# Reading a minibinder interface with a RimI-like enzyme

The starting design is an 86-residue helical minibinder that sits against a ribosomal protein S18 acetylase RimI-like enzyme from Paenibacillaceae. All structures here are computed, so every effect on binding is a prediction, not a measurement.

Target sequence: MIIPLSLEDTGVVEQIWSLQHTAYRLEALAVGLTEYPPLPETFDSIRNSDELFYGQLSDDGELIGAIATVTEPVNGELEITRLMVHSDHLRQGIGTALVQYVLDSHAHITKFVVTAGISNTPAVALYKRHGFVPCEVVSYVAGTQLTLFRLNR

Starting design: QKYLNFSLEGKSSSEAMRLLQEVVDTAKEELSNLSKSEEEAKKIVEEFYEEVLEAPFPRQIRMNLTRALFLVLIQWREAKAEAEAQ

The predicted pose of the binder on its target:
Amino acid sequence: MIIPLSLEDTGVVEQIWSLQHTAYRLEALAVGLTEYPPLPETFDSIRNSDELFYGQLSDDGELIGAIATVTEPVNGELEITRLMVHSDHLRQGIGTALVQYVLDSHAHITKFVVTAGISNTPAVALYKRHGFVPCEVVSYVAGTQLTLFRLNR
Amino acid sequence: QKYLNFSLEGKSSSEAMRLLQEVVDTAKEELSNLSKSEEEAKKIVEEFYEEVLEAPFPRQIRMNLTRALFLVLIQWREAKAEAEAQ
């Protein structure tokens, strides 16, 4: 069951941070970092975000997946800014359900955008399955690439 | 903004993507001097992190910048060690 998340709830903010921390660590390990910087996210940066969050809860009330969005005011594009699935719940269709929820709940939005690292193969495959196509690629340092994906419907 | 020499306010993900290379290149230039101490190099990277955290980048862009900055530091350490071995 996917529900809107209130950033006024401290427990929700803490669980979002925990999902983000796990995702950040896995991505850092994927590019070969054995020593890595602190998570570039704080409770305050989440709480003060202009993002809208949606999450899937387990039967025990734990946040096992979350997706965040921002609508760009100038061009009306909806950006998926975060997609996080708890590591113990991978390969259970949670990421697919979260993306589908965003697409289904924004019927008036025709343009969606998301960025993903090229080495994040599961996320890239998930976005492509939903019809996102790569538009821009930037390679910053050996072993890092970021791809902008767009969906026009 | 000691290291970010351009306005990032109001930039879309597409615009931020194109500026990311400039940010990484600035970090590489700041760490081009192999005579710096480890503590000096780490301080530069930490100052860069503070600017990245405060900048209005889209979230995934900010995370990728953070990782790229750390890789620049790792590459600097490797180059310094190689130079000192000669």
């Amino acid at each position: 069951m996917i529900i809107p998340l209130s950033l006024e709830d401290t427990g929700v903010v803490e669980q979002i941070w925990s999902l983000q921390h796990t995702a950040y660590r896995l991505e850092a390990l994927a590019v070969g970092l054995t020593e890595y910087p602190p998570l570039p996210e704080t409770f305050d940066s989440i709480r003060n975000s202009d993002e809208l969050f949606y999450g899937q809860l387990s039967d025990d009330g734990e946040l096992i997946g979350a997706i965040a969005t921002v609508t760009e005011p100038v061009n009306g594009e909806l950006e998926i800014t975060r997609l996080m699935v708890h590591s113990d719940h991978l390969r259970q269709g949670i990421g697919t359900a979260l993306v589908q929820y965003v697409l289904d709940s924004h019927a008036h939005i025709t343009k969606f955008v998301v960025t993903a690292g090229i080495s994040n193969t599961p996320a890239v495959a998930l976005y492509k399955r939903h019809g996102f196509v790569p538009c821009e690629v930037v390679s910053y340092v050996a072993g890092t690439q970021l791809t902008l994906f767009r969906l026009n419907r | 903004q000691k290291y970010l020499n351009f306005s990032l306010e109001g930039k879309s993900s597409s615009e931020a993507m194109r500026l990311l290379q400039e940010v990484v290149d600035t970090a590489k230039e700041e760490l081009s001097n192999l005579s710096k101490s480890e503590e000096e190099a780490k301080k530069i990277v930490e100052e860069f992190y503070e600017e990245v955290l405060e900048a209005p980048f889209p979230r995934q862009i900010r995370m990728n910048l953070t990782r790229a900055l750390f890789l620049v530091l790792i590459q600097w350490r490797e180059a310094k060690a190689e130079a000192e071995a000669q």

Binder helix 3 lies across the target helix bearing Tyr24 and Glu27 and the loop that follows it. Binder helix 2 meets that loop at target Pro37 and Pro40, while helix 1 rests against the target's strands and its loop residue Tyr140. Each candidate makes one substitution in the current lead, meaning the best binder design so far, and is compared with it.

## Helix 3 and the end of helix 1

With p.Arg67Leu, in helix 3, predicted affinity rises sharply. The arginine forms a salt bridge with target Glu27 and touches Ala28. Leucine gives up the bridge but keeps both neighbors and adds target Tyr24 and Leu33, while binder Asn64 gains a hydrogen bond to Glu27. This largely nonpolar patch probably suits an uncharged side chain better. The candidate becomes the current lead.

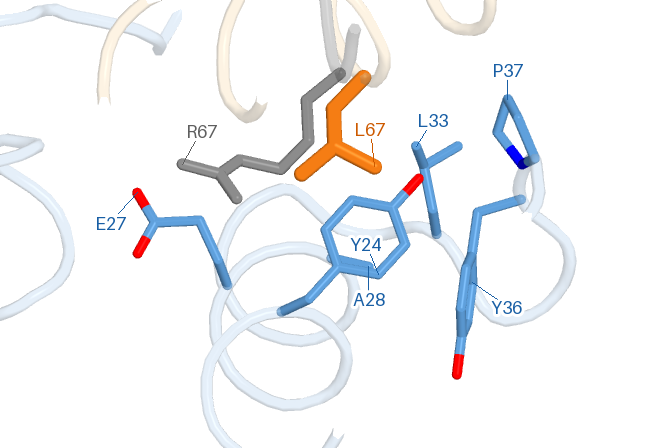
The p.Arg67Leu site, with the old side chain gray, the new one orange, and target residues including Tyr24, Glu27, Ala28 and Leu33 blue. Throughout, dashed lines are the polar contacts of just the one model drawn; the text goes by what most predictions agree on, which may be fewer bonds.

In helix 1, p.Lys28Leu is predicted to be harmful. Lysine donates a hydrogen bond to the backbone of target Tyr140, whereas leucine has no side-chain donor and finds no lasting contact. Losing this anchor plausibly explains the drop, and Lys28 stays.

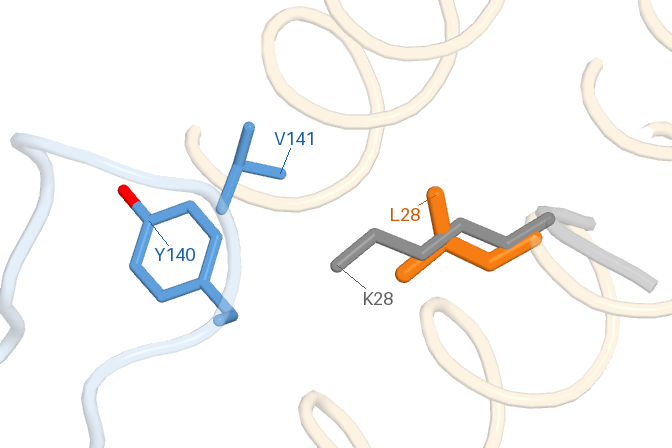
Substitution p.Lys28Leu beside target Tyr140 and Val141.

The candidate carrying p.Arg59Met, at the start of helix 3, is expected to be a stronger binder. Arginine makes salt bridges with target Glu41 and Glu51, but also brings its positive charge close to target Arg82. Methionine nestles against target Gln20, Pro40, Glu41 and Arg82, so relief of repulsion may outweigh the lost bridges. Met59 joins Leu67 in the current lead.

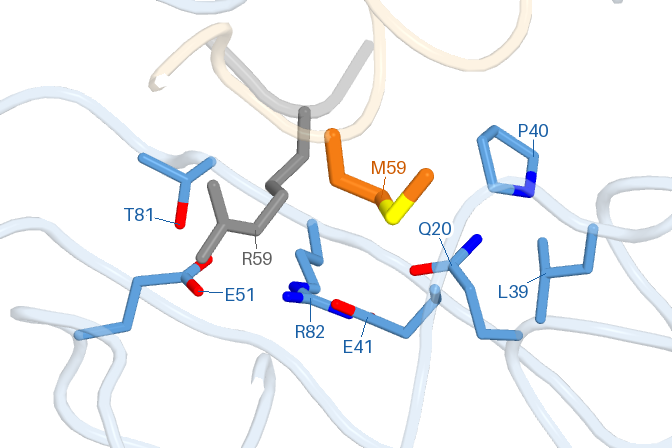
Substitution p.Arg59Met with target Gln20, Pro40, Glu41, Glu51 and Arg82.

Farther along helix 3, p.Ile74Gln lowers predicted affinity. Isoleucine only grazes target Leu33; glutamine contacts it and forms hydrogen bonds to target Gly32 and Thr34. These may not repay the cost of taking an amide out of water, and binder Asn64 also loses a hydrogen bond to target Tyr140, but the cause is uncertain. Ile74 is retained.

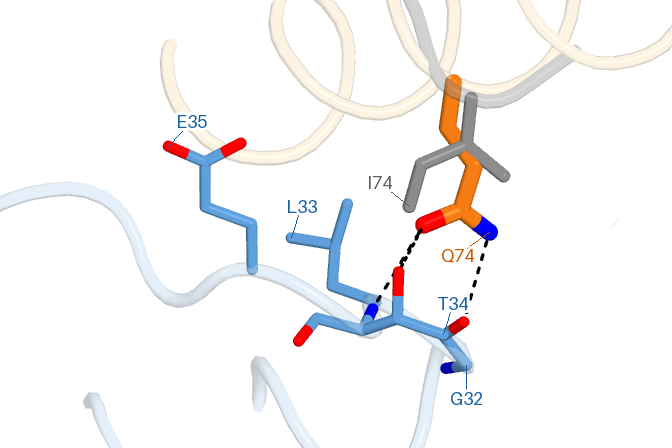
Substitution p.Ile74Gln beside target Gly32, Leu33, Thr34 and Glu35.

## Helix 1 against the target's strands

Predicted affinity is about unchanged by p.Ser13Thr. Both side chains carry a hydroxyl, and both residues form a hydrogen bond to target Glu79. Threonine's extra methyl group comes with packing against target Glu79 and Leu148, to no clear benefit, so the current lead keeps serine.

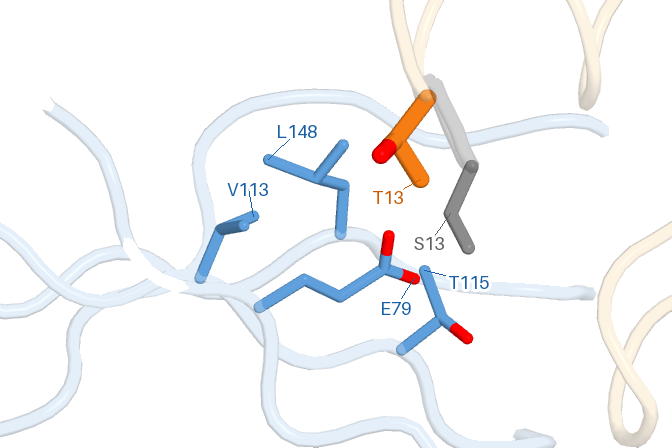
Substitution p.Ser13Thr with target Glu79, Val113, Thr115 and Leu148.

The substitution p.Gln21Lys is predicted to be harmless, though no improvement. Glutamine leans on target Tyr140, and lysine on target Val138 instead, apparently an even trade. Binder Tyr49 also loses its hydrogen bonds to the backbone of target Pro38 and Leu39 without evident cost. The change is not carried forward.

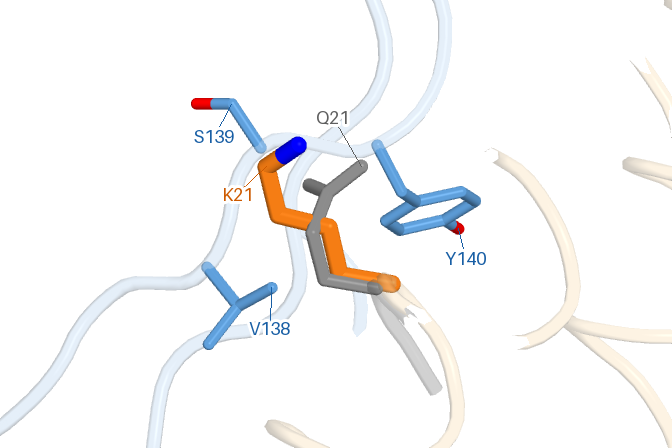
Substitution p.Gln21Lys near target Val138, Ser139 and Tyr140.

## The target's Pro40 loop and Glu79

The candidate with p.Arg62Ile, in helix 3, scores below the current lead and is set aside. Arginine lies against target Pro40, donates a hydrogen bond to its backbone and pairs with target Glu41. Isoleucine merely brushes target Leu39 and Pro40. Like the former Arg59, binder Arg62 is near target Arg82, but here the polar contacts appear worth the repulsion.

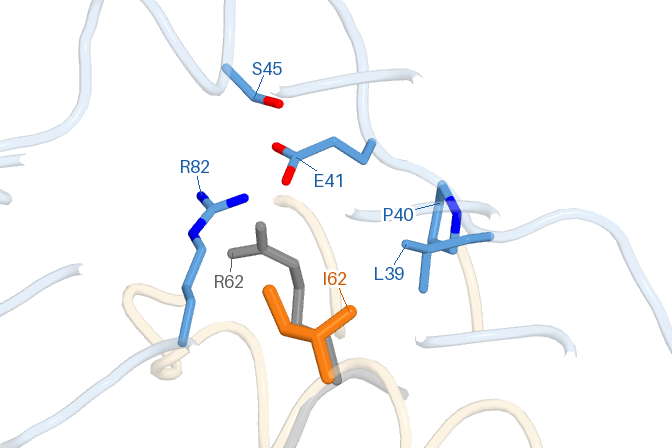
Substitution p.Arg62Ile with target Leu39, Pro40, Glu41 and Arg82.

Back in helix 1, p.Ser13Ile scores about level with the current lead. Serine's hydrogen bond to target Glu79 gives way to packing against target Glu79, Val113, Thr115 and Leu148. Either the packing compensates or the bond matters little. Ser13 remains.

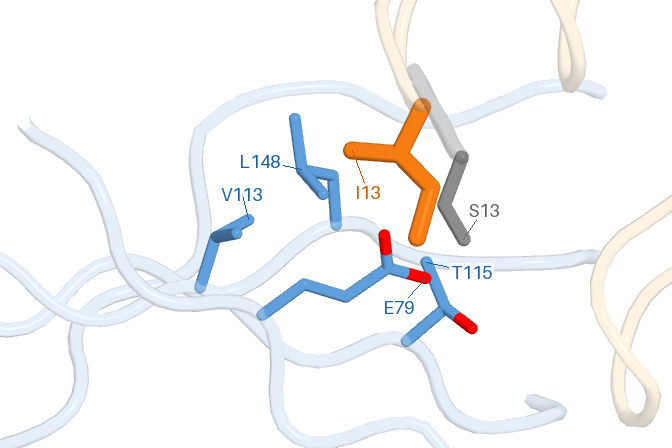
Substitution p.Ser13Ile among target Glu79, Val113, Thr115 and Leu148.

## Along the face of helix 3

Predicted affinity falls steeply with p.Met63Phe. Methionine fits against target Tyr24 and Leu39, and phenylalanine touches both, plus target Gln20. Nearby, however, binder Asn64 loses its hydrogen bond to target Tyr140, and binder Leu67 leaves target Leu33. A rigid ring may be too bulky here and displace its neighbors. The current lead keeps Met63.

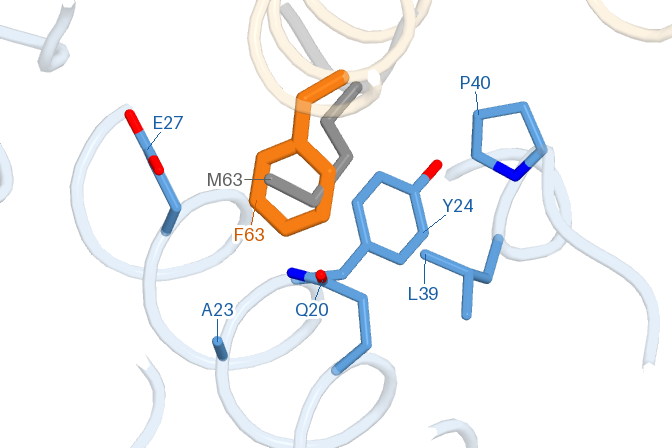
Substitution p.Met63Phe with target Gln20, Tyr24, Glu27 and Leu39.

For p.Phe70Met, predicted affinity holds roughly steady. The ring spans target Leu33, Glu35, Tyr36 and Pro37, while methionine reaches only Leu33 and Pro37. Covering those nonpolar residues may be most of what this position contributes. With no gain from the swap, Phe70 stays.

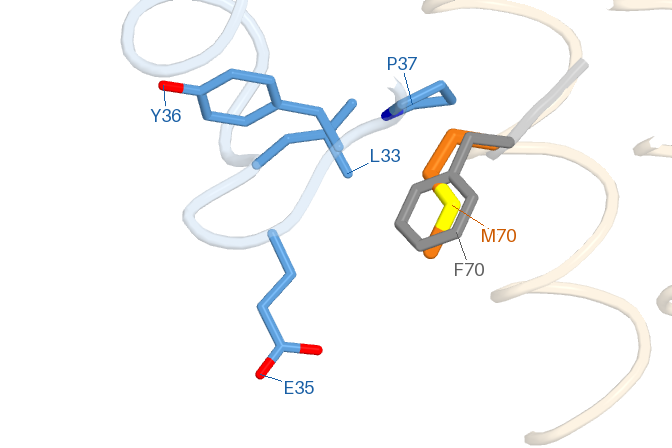
Substitution p.Phe70Met beside target Leu33, Glu35, Tyr36 and Pro37.

The p.Met59Pro candidate is expected to bind about as well as the current lead, which it does not replace. Methionine's broad contact shrinks to proline's packing against target Thr81 and Arg82. Proline is often tolerated in a helix's first turn. That such different uncharged residues perform alike suggests that removing the positive charge matters more than shape.

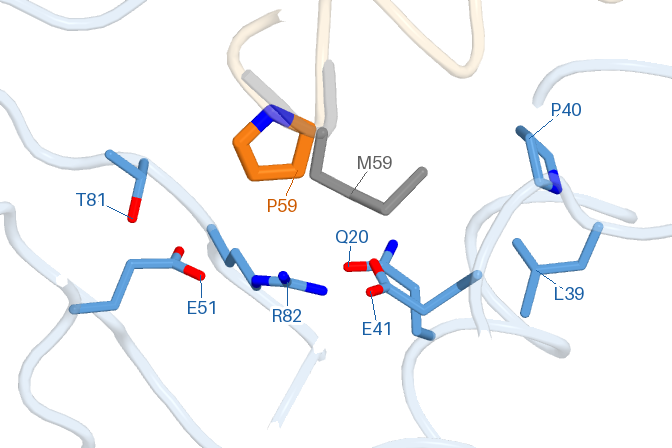
Substitution p.Met59Pro with target Gln20, Pro40, Glu41, Thr81 and Arg82.

In mid-helix, p.Leu67His is predicted to be neutral. Histidine preserves leucine's contacts with target Tyr24, Glu27, Ala28 and Leu33, loses Tyr36, and adds a hydrogen bond to the Tyr24 backbone. Shorter than arginine and usually uncharged, it seems to fill this patch as leucine does. Leu67 is kept.

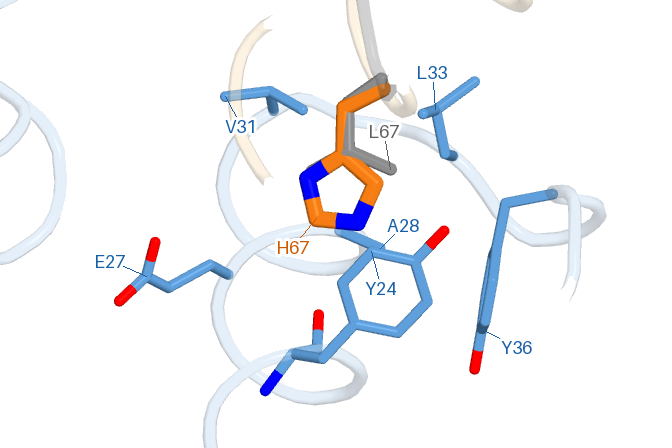
Substitution p.Leu67His among target Tyr24, Glu27, Ala28, Leu33 and Tyr36.

With p.Arg62Val, predicted affinity is lower. Valine still touches target Pro40 but can supply neither arginine's hydrogen bond to that backbone nor its salt bridge to target Glu41. As with isoleucine, nonpolar contact seems an inadequate replacement, and the candidate is dropped.

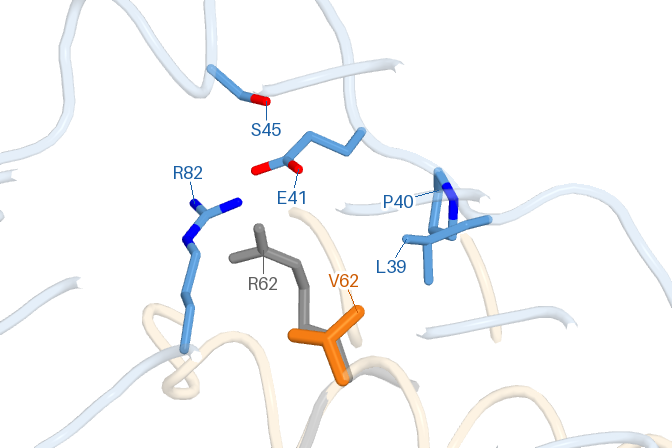
Substitution p.Arg62Val near target Leu39, Pro40, Glu41 and Arg82.

At the same position, p.Arg62Tyr is expected to give a weaker binder. Tyrosine is large and able to form hydrogen bonds, yet it settles on no target residue. All the replacements tried here lose the polar links to target Pro40 and Glu41, the likeliest shared cause. Arg62 stays in the current lead.

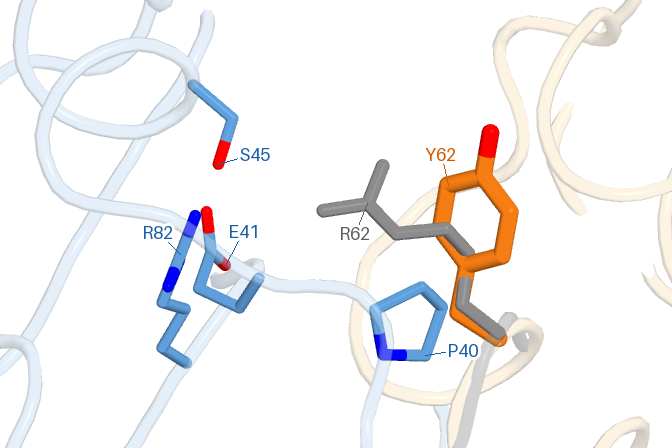
Substitution p.Arg62Tyr with target Pro40, Glu41, Ser45 and Arg82.

## Helices 1 and 2 against the target's loops

In helix 1, p.Leu20Ala is predicted to be helpful. Both residues touch target Tyr140, so the local contact does not explain the gain. Elsewhere, the backbone of binder Met17 gains a hydrogen bond to target Tyr140, and binder Pro58 and Ile61 reach target Glu79 and Leu146, respectively, although binder Met17 and Met59 lose some packing. The smaller side chain may let the helices settle differently. Ala20 enters the current lead.

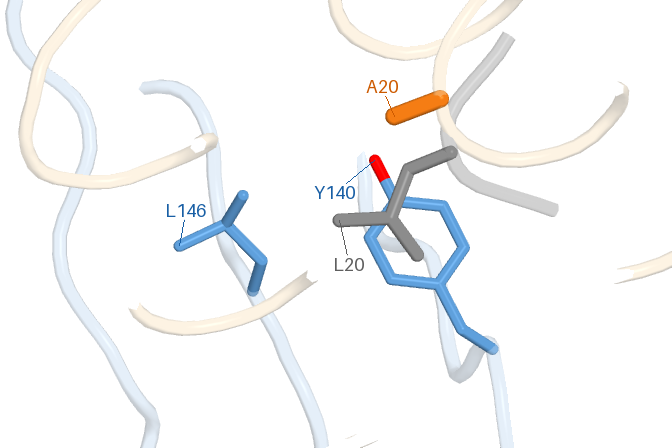
Substitution p.Leu20Ala beside target Tyr140 and Leu146.

In helix 2, p.Leu53Val leaves predicted affinity much the same. Leucine contacts target Pro40 and Glu41, whereas the shorter valine retains just Pro40. A modest nonpolar contact with the proline appears sufficient, and the current lead is unchanged.

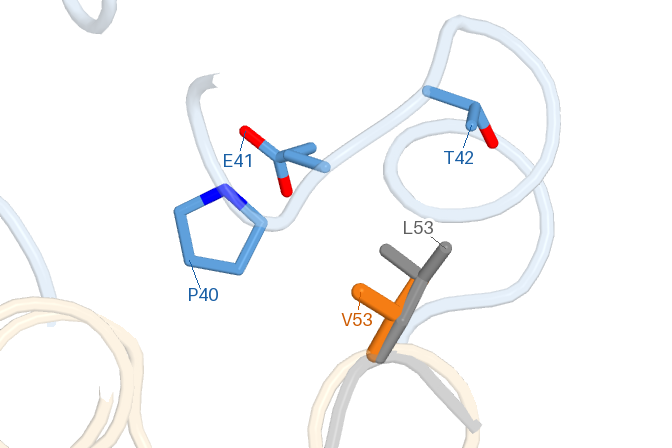
Substitution p.Leu53Val near target Pro40, Glu41 and Thr42.

## Around target Tyr24 and Glu79

Predicted affinity falls with p.Met63Arg, in helix 3. Methionine now rests against target Gln20, Tyr24, Leu39 and Pro40. Arginine keeps most of that packing and adds a hydrogen bond to target Gln20 and a salt bridge to target Glu27. Fitting a long, charged group among these residues probably costs more than the bonds return, and the substitution is not adopted.

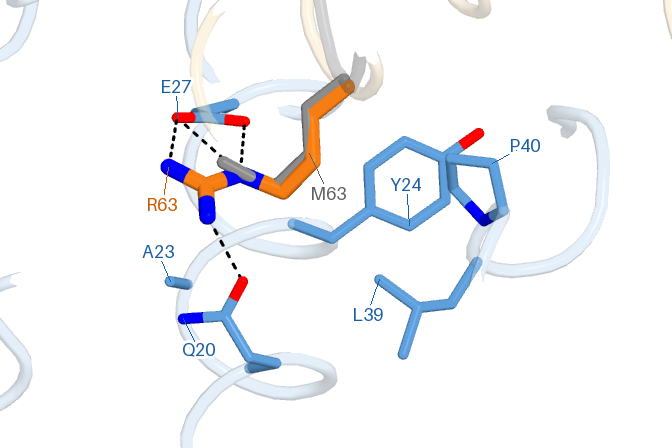
Substitution p.Met63Arg with target Gln20, Tyr24, Glu27, Leu39 and Pro40.

The p.Met63Gln candidate scores on a par with the current lead. Glutamine stays against target Tyr24 and trades methionine's other packing for hydrogen bonds to target Gln20 and Glu27. It is flexible, uncharged and close to methionine in size, which may be why it is tolerated where phenylalanine and arginine are not. Met63 remains.

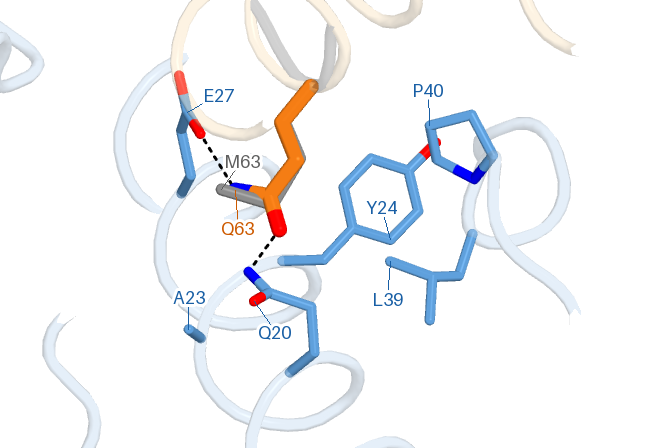
Substitution p.Met63Gln among target Gln20, Tyr24, Glu27 and Leu39.

In helix 1, p.Ser13Glu makes little difference to predicted affinity and is not kept. Serine bonds to target Glu79 and touches target Val113. Glutamate brings a like charge near Glu79, yet lies against it and forms a hydrogen bond to it through the binder backbone. These effects may cancel, or the position may simply be permissive.

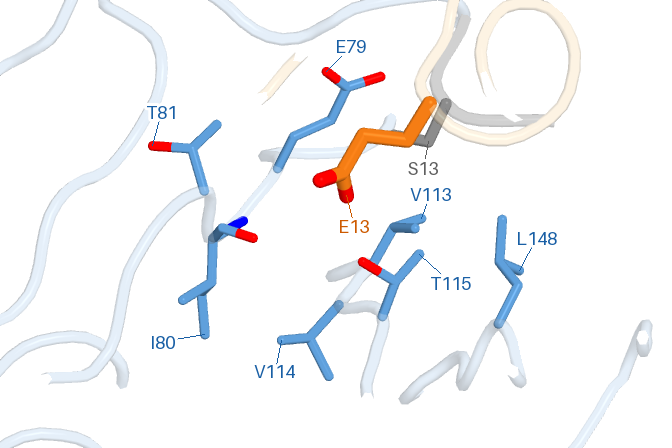
Substitution p.Ser13Glu with target Glu79, Thr81, Val113 and Thr115.

## The whole interface

The best design overall combines p.Leu20Ala, p.Arg59Met and p.Arg67Leu. It is expected to be a far stronger binder than the starting design, and its interface is modeled with confidence.

Final design: QKYLNFSLEGKSSSEAMRLAQEVVDTAKEELSNLSKSEEEAKKIVEEFYEEVLEAPFPMQIRMNLTLALFLVLIQWREAKAEAEAQ

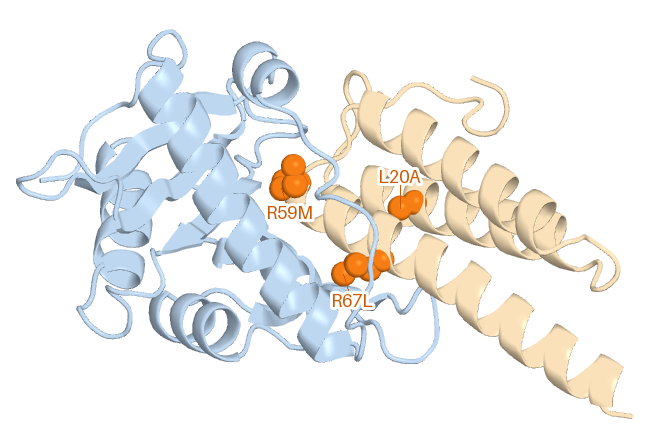
The final complex, with the target pale blue, the binder pale orange, and side chains that differ from the start as orange spheres.

The predictions favor an interface built around binder helix 3. Position 67 suits leucine or histidine against target Tyr24 and Ala28, and position 63 suits a flexible, uncharged side chain such as methionine or glutamine. Position 59 does best uncharged beside target Arg82, while phenylalanine or methionine at position 70 covers target Leu33 and Pro37.

Around this center, they favor specific polar anchors: binder Arg62 to target Pro40 and Glu41, and binder Lys28 to the backbone of target Tyr140. Alanine is preferred to leucine at binder position 20, whereas positions 13, 21 and 53 tolerate the alternatives tried.

The binder residues predicted to be worth avoiding are arginine at 59, 63 or 67, a bulky ring at 63, glutamine at 74, and replacements at 28 or 62 that give up the anchors. On this target, an added salt bridge or hydrogen bond does not by itself raise predicted affinity; the side chain's size and charge must also suit its surroundings.